Client: The surface this nanobody covers is a stretch of β-sheet, flanked by loops and a helix, on a TlpA family protein disulfide reductase from Streptomyces.

Target: MRGKVVVVNAWASWCGPCRAEAPGLSLVHKELRGKGLRVVGVNADVSGGKARAFEKDAELLYPSLHDPQGRQLLRIPKGVVNTVGYPFTIIVDPEGRIAAARLGAIDETELKRLVVPLLPA

Starting binder: QVQLVETGGGLVQPGGSLRLSCAASGFTFSNHFIGWARQVPGKGLEWVSYIWNEEFIYYQDSVKGRFTISRDNAKSTVYLQMNSLKPEDTAVYYCATSTEIINGRLTRASWGQGTQVTVSS

Predicted starting complex, target first:
């Protein structure tokens, strides 16, 4: 995804606020993908089956990576997954640098506020 | 409402040490970035350090290796251990918290009242 603005969203199927924010993330992905935006989920569920069921039920419009302990992209401390820390969103600019981070649920308006300034004209 | 109360400031000689504390209330402490900014006399406000967890910490270049930030989520408190203090570290130090970082800085932050640190012979 070099040269794109990438929205990295950490989520889990058991996370209520993750379910609440998902439609807004899908709408932004759909609306802005032609302008160089990509949304990628990073799923923390132990079982990939629960992640796929969530993706189907919520009709997500963007792909997710399965990263059950946050070891690949997010480096989430062990034991935090079930009590705190989800969701969160990291915005990566076209050069691969972290341009922004948001803890907690994010809606369509707030996500656009963070990503639109980073998109090419 | 969000409340941040700083303690631990004072007068210290160059080369000395101080430990600042910031007690937080009125929000879910573990889901916030929290840290310190300082108002240097005759200059604007500058970020010193902030922390989410042990793998997400920022230090300004001028304080790396001398200052250490830590947090105790059970006590809803953040600490700044300041060693090898220099006259240039003289400032009012403010505790600040936010759920959001843009370009390496806490944005939309809530602020404490500040504590004076003076490094002087």
């Amino acid at each position: 995804m070099r040269g794109k603005v990438v929205v990295v969203n950490a989520w889990a199927s058991w996370c209520g606020p993750c379910r609440a924010e998902a439609p807004g993330l899908s709408l932004v992905h759909k609306e802005l993908r032609g302008k160089g935006l990509r949304v990628v989920g990073v799923n923390a569920d132990v079982s990939g089956g629960k992640a796929r069921a969530f993706e189907k039920d919520a009709e997500l419009l963007y792909p997710s990576l399965h990263d059950p302990q946050g070891r690949q992209l997010l480096r989430i401390p062990k034991g935090v997954v079930n009590t705190v820390g989800y969701p969160f969103t990291i915005i990566v600019d076209p050069e691969g640098r972290i341009a922004a981070a948001r803890l907690g649920a994010i809606d369509e308006t707030e996500l656009k506020r963070l990503v639109v300034p980073l998109l090419p004209a | 409402q969000v409340q941040l109360v700083e303690t631990g400031g004072g007068l210290v000689q160059p080369g000395g040490s101080l430990r600042l504390s910031c007690a937080a209330s009125g929000f879910t402490f573990s889901n916030h970035f929290i840290g310190w900014a300082r108002q240097v006399p005759g200059k604007g406000l500058e970020w010193v350090s902030y922390i989410w967890n042990e793998e997400f910490i920022y230090y300004q270049d001028s304080v790396k290796g001398r200052f250490t930030i830590s947090r105790d989520n059970a006590k809803s408190t953040v600490y700044l251990q300041m060693n090898s203090l220099k006259p240039e570290d003289t400032a009012v130090y403010y505790c600040a918290t936010s759920t959001e970082i843009i370009n390496g800085r806490l944005t939309r932050a809530s602020w404490g009242q500040g504590t004076q640190v003076t490094v002087s012979s």

What holds them together?

Consultant: The structures and effects on binding are all a model's predictions, presumably reasonable but never measured. Numbering is sequential along each chain, without an antibody scheme. In CDR3, binder residues T99, I101 and N103 form backbone hydrogen bonds with target L103, A101 and A99, like an added strand. Binder E100 makes salt bridges to target R102 and R113, while CDR1 and CDR2 lie against the sheet and loops.

Client: What does W52Y do in the binder's CDR2?

Consultant: Predicted affinity falls. Tryptophan rests against target F88 and L103, whereas tyrosine keeps only L103. The smaller ring probably cannot span this hydrophobic patch.

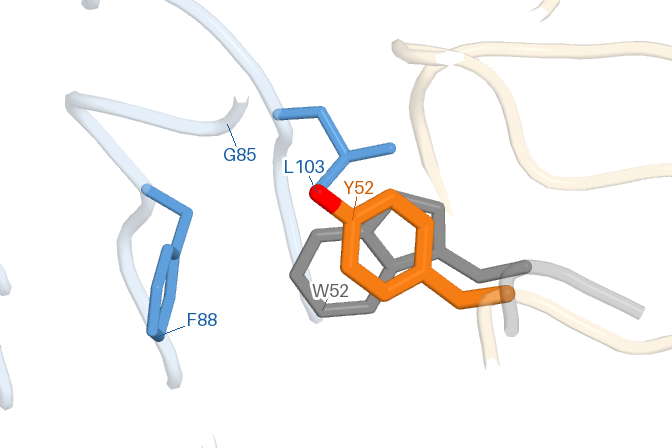
W52Y beside target G85, F88 and L103, with the old side chain gray, the new orange and target residues blue. Only one of the repeated predictions is pictured each time, with dashes for its possible hydrogen bonds; some don't hold up in repeat predictions, and the text doesn't count them.

Client: How about N53T/E55K/N103D?

Consultant: Predicted affinity rises, making this the parent, the design that further substitutions build on. Binder 53 goes from grazing target P77 to packing against V80, and 55 shifts from target R75 to P77. Position 103 keeps its backbone bond. Threonine's methyl may suit the nonpolar loop, but no substitution is tested alone.

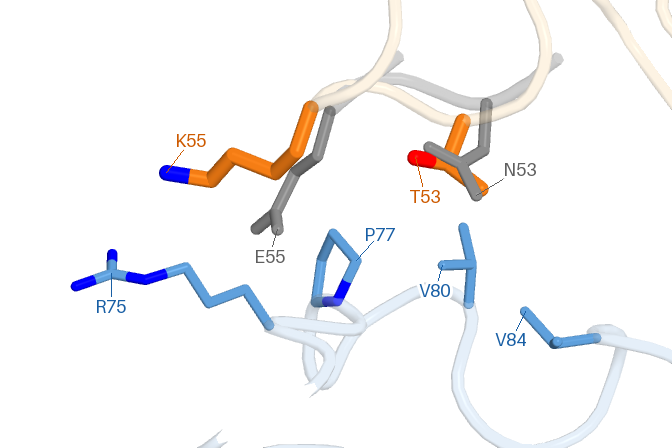
E55K and N53T near target R75, P77, V80 and V84.

Client: And F33M, in CDR1?

Consultant: It brings a large fall in predicted affinity. Phenylalanine covers target A101 and L103, but methionine reaches only L103. A flat, rigid ring seems to fit this strand better than a flexible chain.

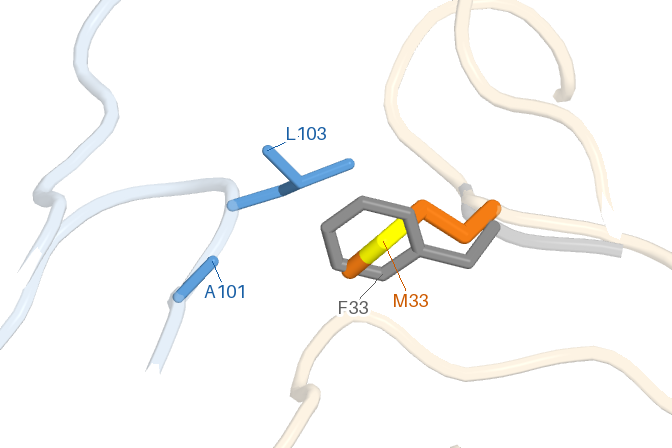
F33M with target A101 and L103.

Client: What about N31Y/K55W/T99R/E100F?

Consultant: Predicted affinity falls sharply, and the binder has no reliable placement. Phenylalanine cannot make binder E100's salt bridges to target R102 and R113, and R99 adds positive charge nearby. Either could matter, as could the bulk added at 31 and 55.

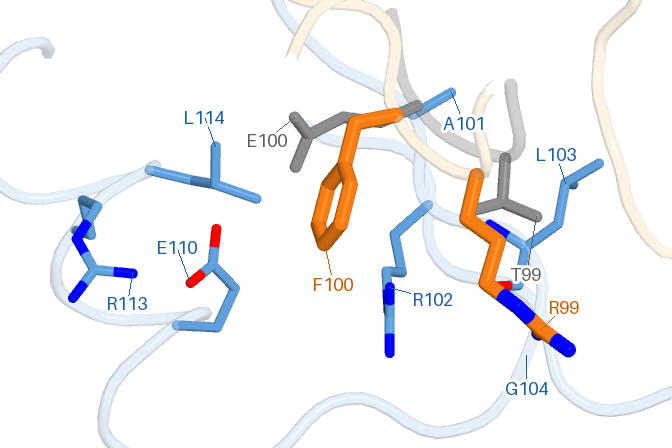
E100F and T99R among target residues including R102, L103 and R113.

Client: Suppose we make W52F/T53M/D103T.

Consultant: Predicted affinity drops steeply, leaving the binding geometry uncertain. In the parent, W52 touches target V84, F88 and L103, T53 meets V80, and D103 pairs with A99. Shrinking the tryptophan is a plausible cause, given W52Y, though the other two may contribute.

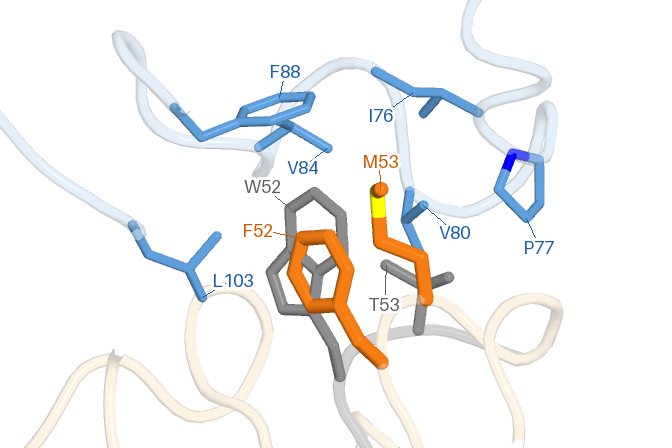
T53M and W52F near target V80, V84, F88 and L103.

Client: What happens with R108L in CDR3?

Consultant: Predicted affinity holds level, so the parent stays. The binder's arginine sits near the like charges of target R102 and R113, while leucine merely brushes R113. Relieving that apparent repulsion brings no net benefit, even with added contacts from CDR2.

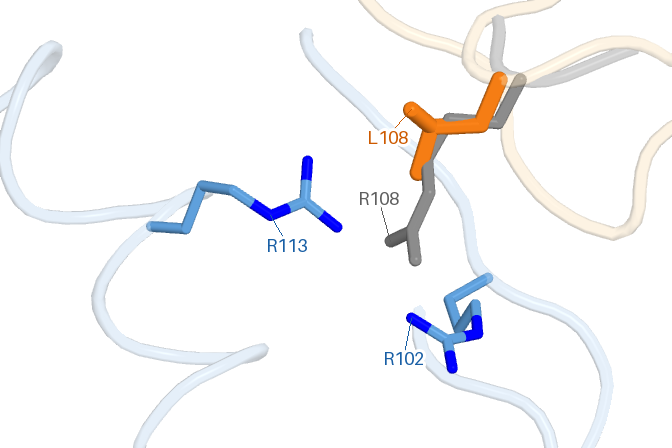
R108L with target R102 and R113.

Client: And D103S?

Consultant: Predicted affinity rises, and this becomes the parent. Both residues make the same backbone bond to target A99. Elsewhere, binder W52 gains contact with target L74, and K55 with R75. Shedding the charge may let the binder settle better, but the local contacts do not explain the gain.

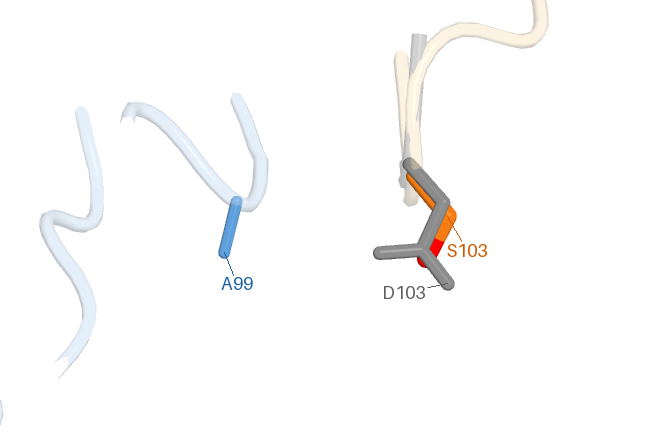
D103S beside target A99.

Client: How does N31F/H32M/F33M/R108I fare?

Consultant: There is a large fall in predicted affinity, with no dependable pose. The parent's N31 and H32 scarcely touch the target, and its R108 now forms a salt bridge with target E110, which isoleucine cannot. F33M is the likeliest cause, since it is costly alone.

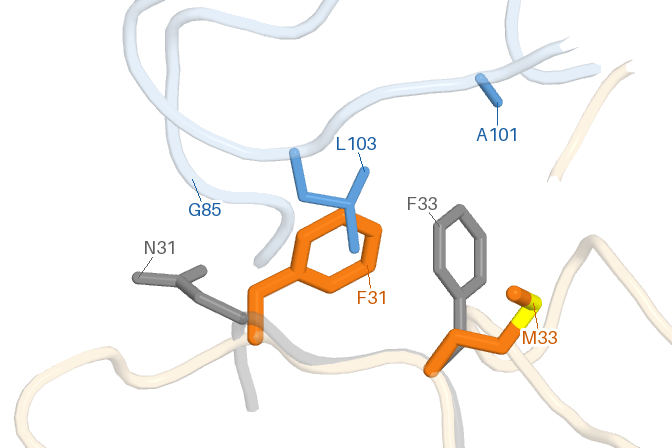
N31F and F33M overlaid on the parent's pose, with target G85, A101 and L103.

Client: What of K55N/T99K/S103R?

Consultant: Predicted affinity is essentially unchanged. Binder 55 trades packing on target R75 for hydrogen bonds to the backbone of L74 and R75. Position 99 loses its packing on target L103, but both 99 and 103 keep their backbone bonds, which helps explain why they can accept such different side chains.

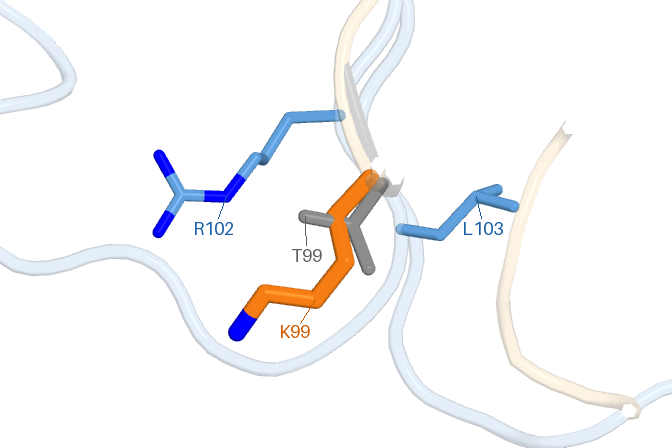
T99K near target R102 and L103.

Client: And T99K/I101V/S103R?

Consultant: Predicted affinity barely moves, and the parent stands. All three positions retain their backbone bonds to target L103, A101 and A99. Binder 99 again loses packing on L103, while F56 picks up target L74. Valine, β-branched like isoleucine, should suit a strand equally well.

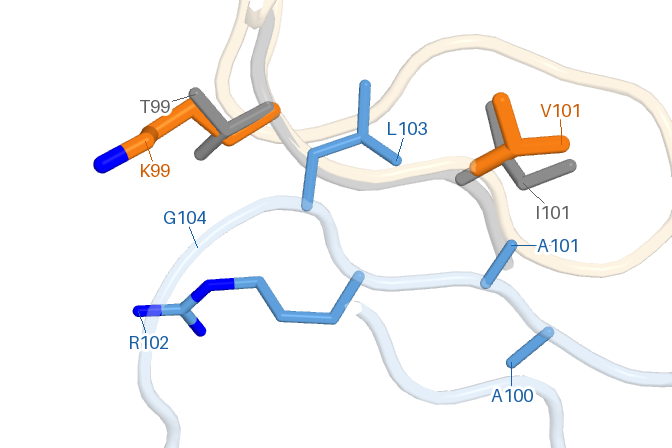
T99K and I101V along target A100 to G104.

Client: What does H32Y/K55N/T99K/I101V give?

Consultant: A rise in predicted affinity, and a new parent. Binder N55 hydrogen-bonds to the backbone of target R75, K99 packs on L103, and V101 adds packing on A101, with the strand pairing intact. Binder W52 exchanges target L74 for I76, while T53 and E54 meet P77. Y32, like the histidine, only grazes target L103. The fit looks closer overall, but no single substitution can take the credit.

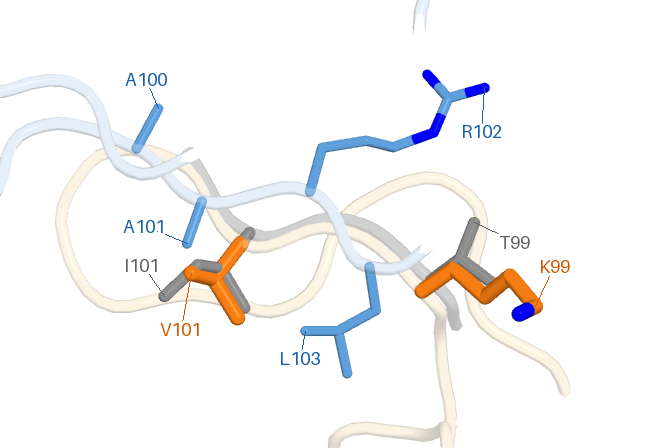
T99K and I101V along target A100 to L103.

Client: How about N55Q/F56M/R108K?

Consultant: Predicted affinity falls a long way. The longer glutamine lies against target R75 but loses the hydrogen bond. Methionine keeps target I98 but gives up I90, and lysine loses the salt bridge to target E110 while remaining near R113. Binder W52 also leaves target I76. These losses may add up.

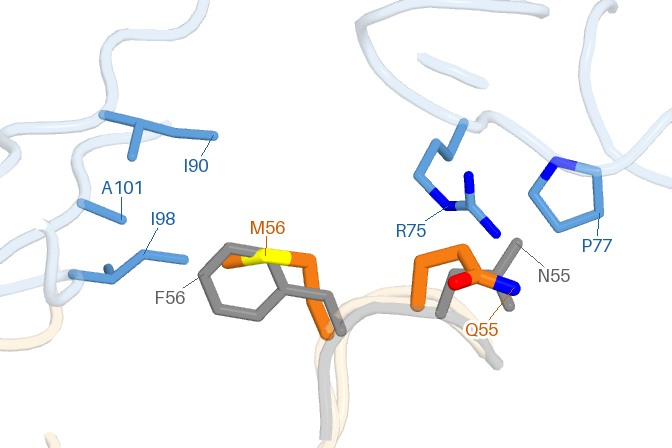
F56M and N55Q with target R75, P77, I90, I98 and A101.

Client: And E100K/V101N/R108D?

Consultant: Predicted affinity plunges, and the binder's position becomes uncertain. Binder K100 would face target R102 and R113 with a like charge, and D108 cannot form the salt bridge to target E110. Asparagine also puts a polar group where valine packs on target A101. The reversal at 100 is a strong suspect, though it is not isolated.

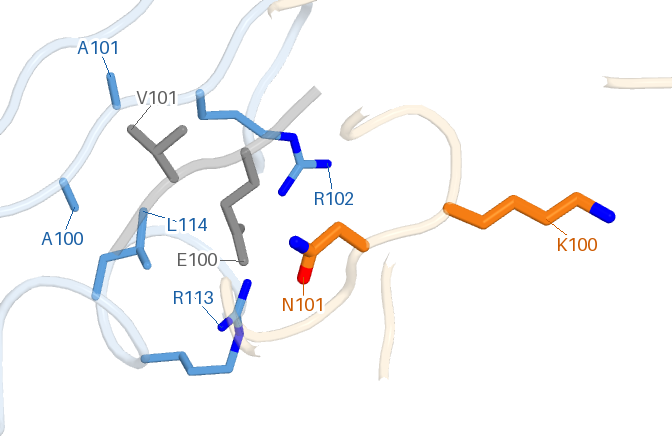
V101N and E100K overlaid on the parent's pose, near target A101, R102 and R113.

Client: What about N31Y/Y32H/S103T?

Consultant: This lowers predicted affinity. Binder 31 swaps a hydrogen bond to the backbone of target G85 for packing on V84 and G85, while 32 still only skims L103. T103 adds bonds to the backbone of target I98 and A99, but binder F56 loses target I90 and R108 loses its salt bridge. Those losses may outweigh the gains.

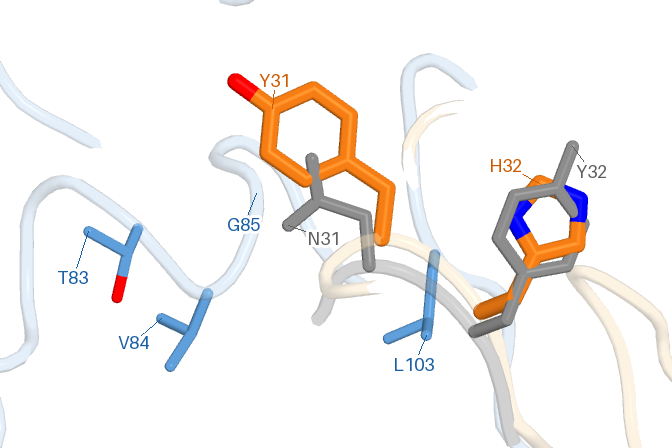
N31Y and Y32H near target T83, V84, G85 and L103.

Client: Suppose we make K99L/S103R/R108E.

Consultant: Predicted affinity stays about the same. Leucine preserves both the backbone bond and the packing with target L103, and R103 still pairs with target A99. Binder E108 makes no lasting contact, so the salt bridge to target E110 appears dispensable here.

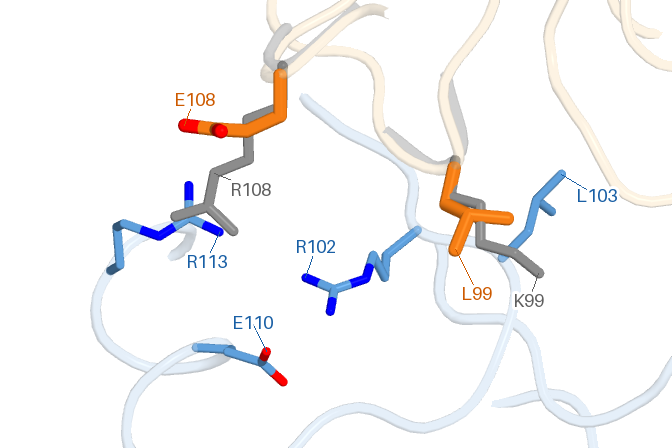
K99L and R108E with target R102, L103, E110 and R113.

Client: And W52Y/I102V/S103Y?

Consultant: Predicted affinity falls. Of the tryptophan's partners, target I76, V84, F88 and L103, tyrosine keeps only the last. The shorter V102 barely reaches target L114, on which isoleucine packs. Binder Y103 gains a hydrogen bond to target D93 and packing on A99 and L118, apparently too little to compensate.

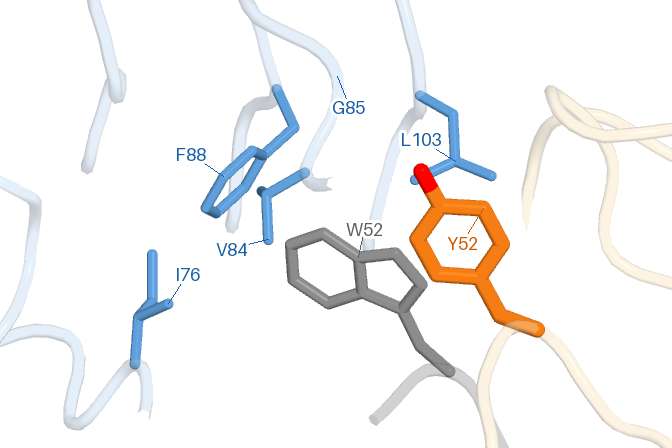
W52Y with target I76, V84, G85, F88 and L103.

Client: What does S30F do in CDR1?

Consultant: It leaves predicted affinity where it is. Serine hardly touches target T83, whereas phenylalanine lies against V80, T83 and V84. The contacts do not explain why the extra packing brings nothing.

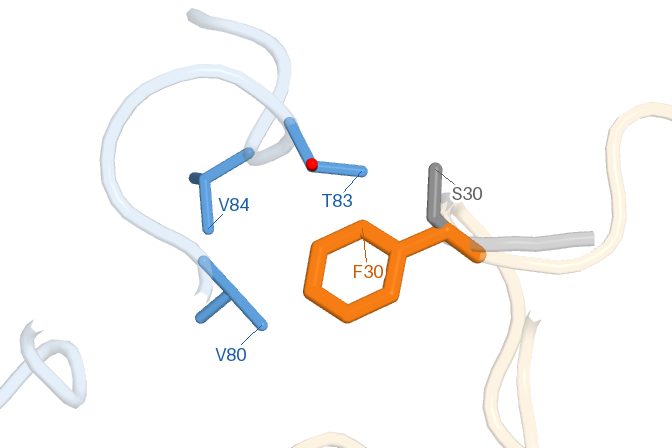
S30F with target V80, T83 and V84.

Client: Which design comes out best overall?

Consultant: The current parent, carrying H32Y/N53T/E55N/T99K/I101V/N103S relative to the start. Its predicted affinity is far higher, and its interface is modelled with confidence.

Its sequence: QVQLVETGGGLVQPGGSLRLSCAASGFTFSNYFIGWARQVPGKGLEWVSYIWTENFIYYQDSVKGRFTISRDNAKSTVYLQMNSLKPEDTAVYYCATSKEVISGRLTRASWGQGTQVTVSS

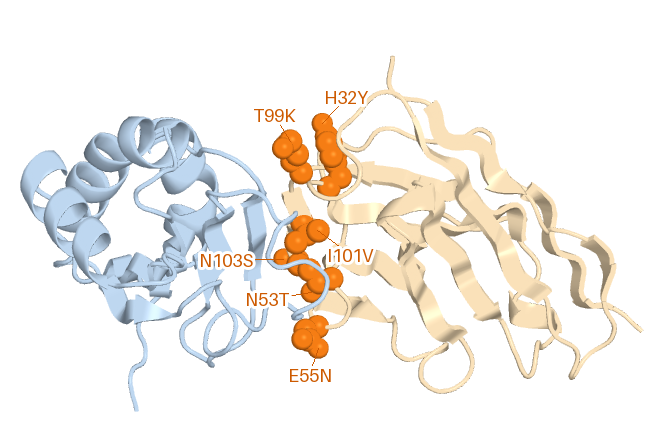
The whole final complex, target pale blue and binder pale orange, with side chains that differ from the start as orange spheres.

Client: So what does this target want from a binder?

Consultant: The predictions favor a CDR3 that pairs with target A99, A101 and L103 through the backbone of binder 103, 101 and 99. Side chains there have some freedom: threonine, lysine or leucine at 99, isoleucine or valine at 101, and serine rather than aspartate at 103.

The clearest preferences are for binder W52 over target F88 and L103, and F33 over A101 and L103. With less direct evidence, the predictions also favor binder F56 against target I90 and I98, I102 against L114, an acidic E100 facing R102 and R113, and asparagines at 31 and 55 bonding to the target's loop backbone. Binder 30 and 108 look more permissive.

They argue against shrinking the ring at 52, replacing the ring at 33 with methionine, or giving up the negative charge at 100, and against extra contacts that come at the expense of these.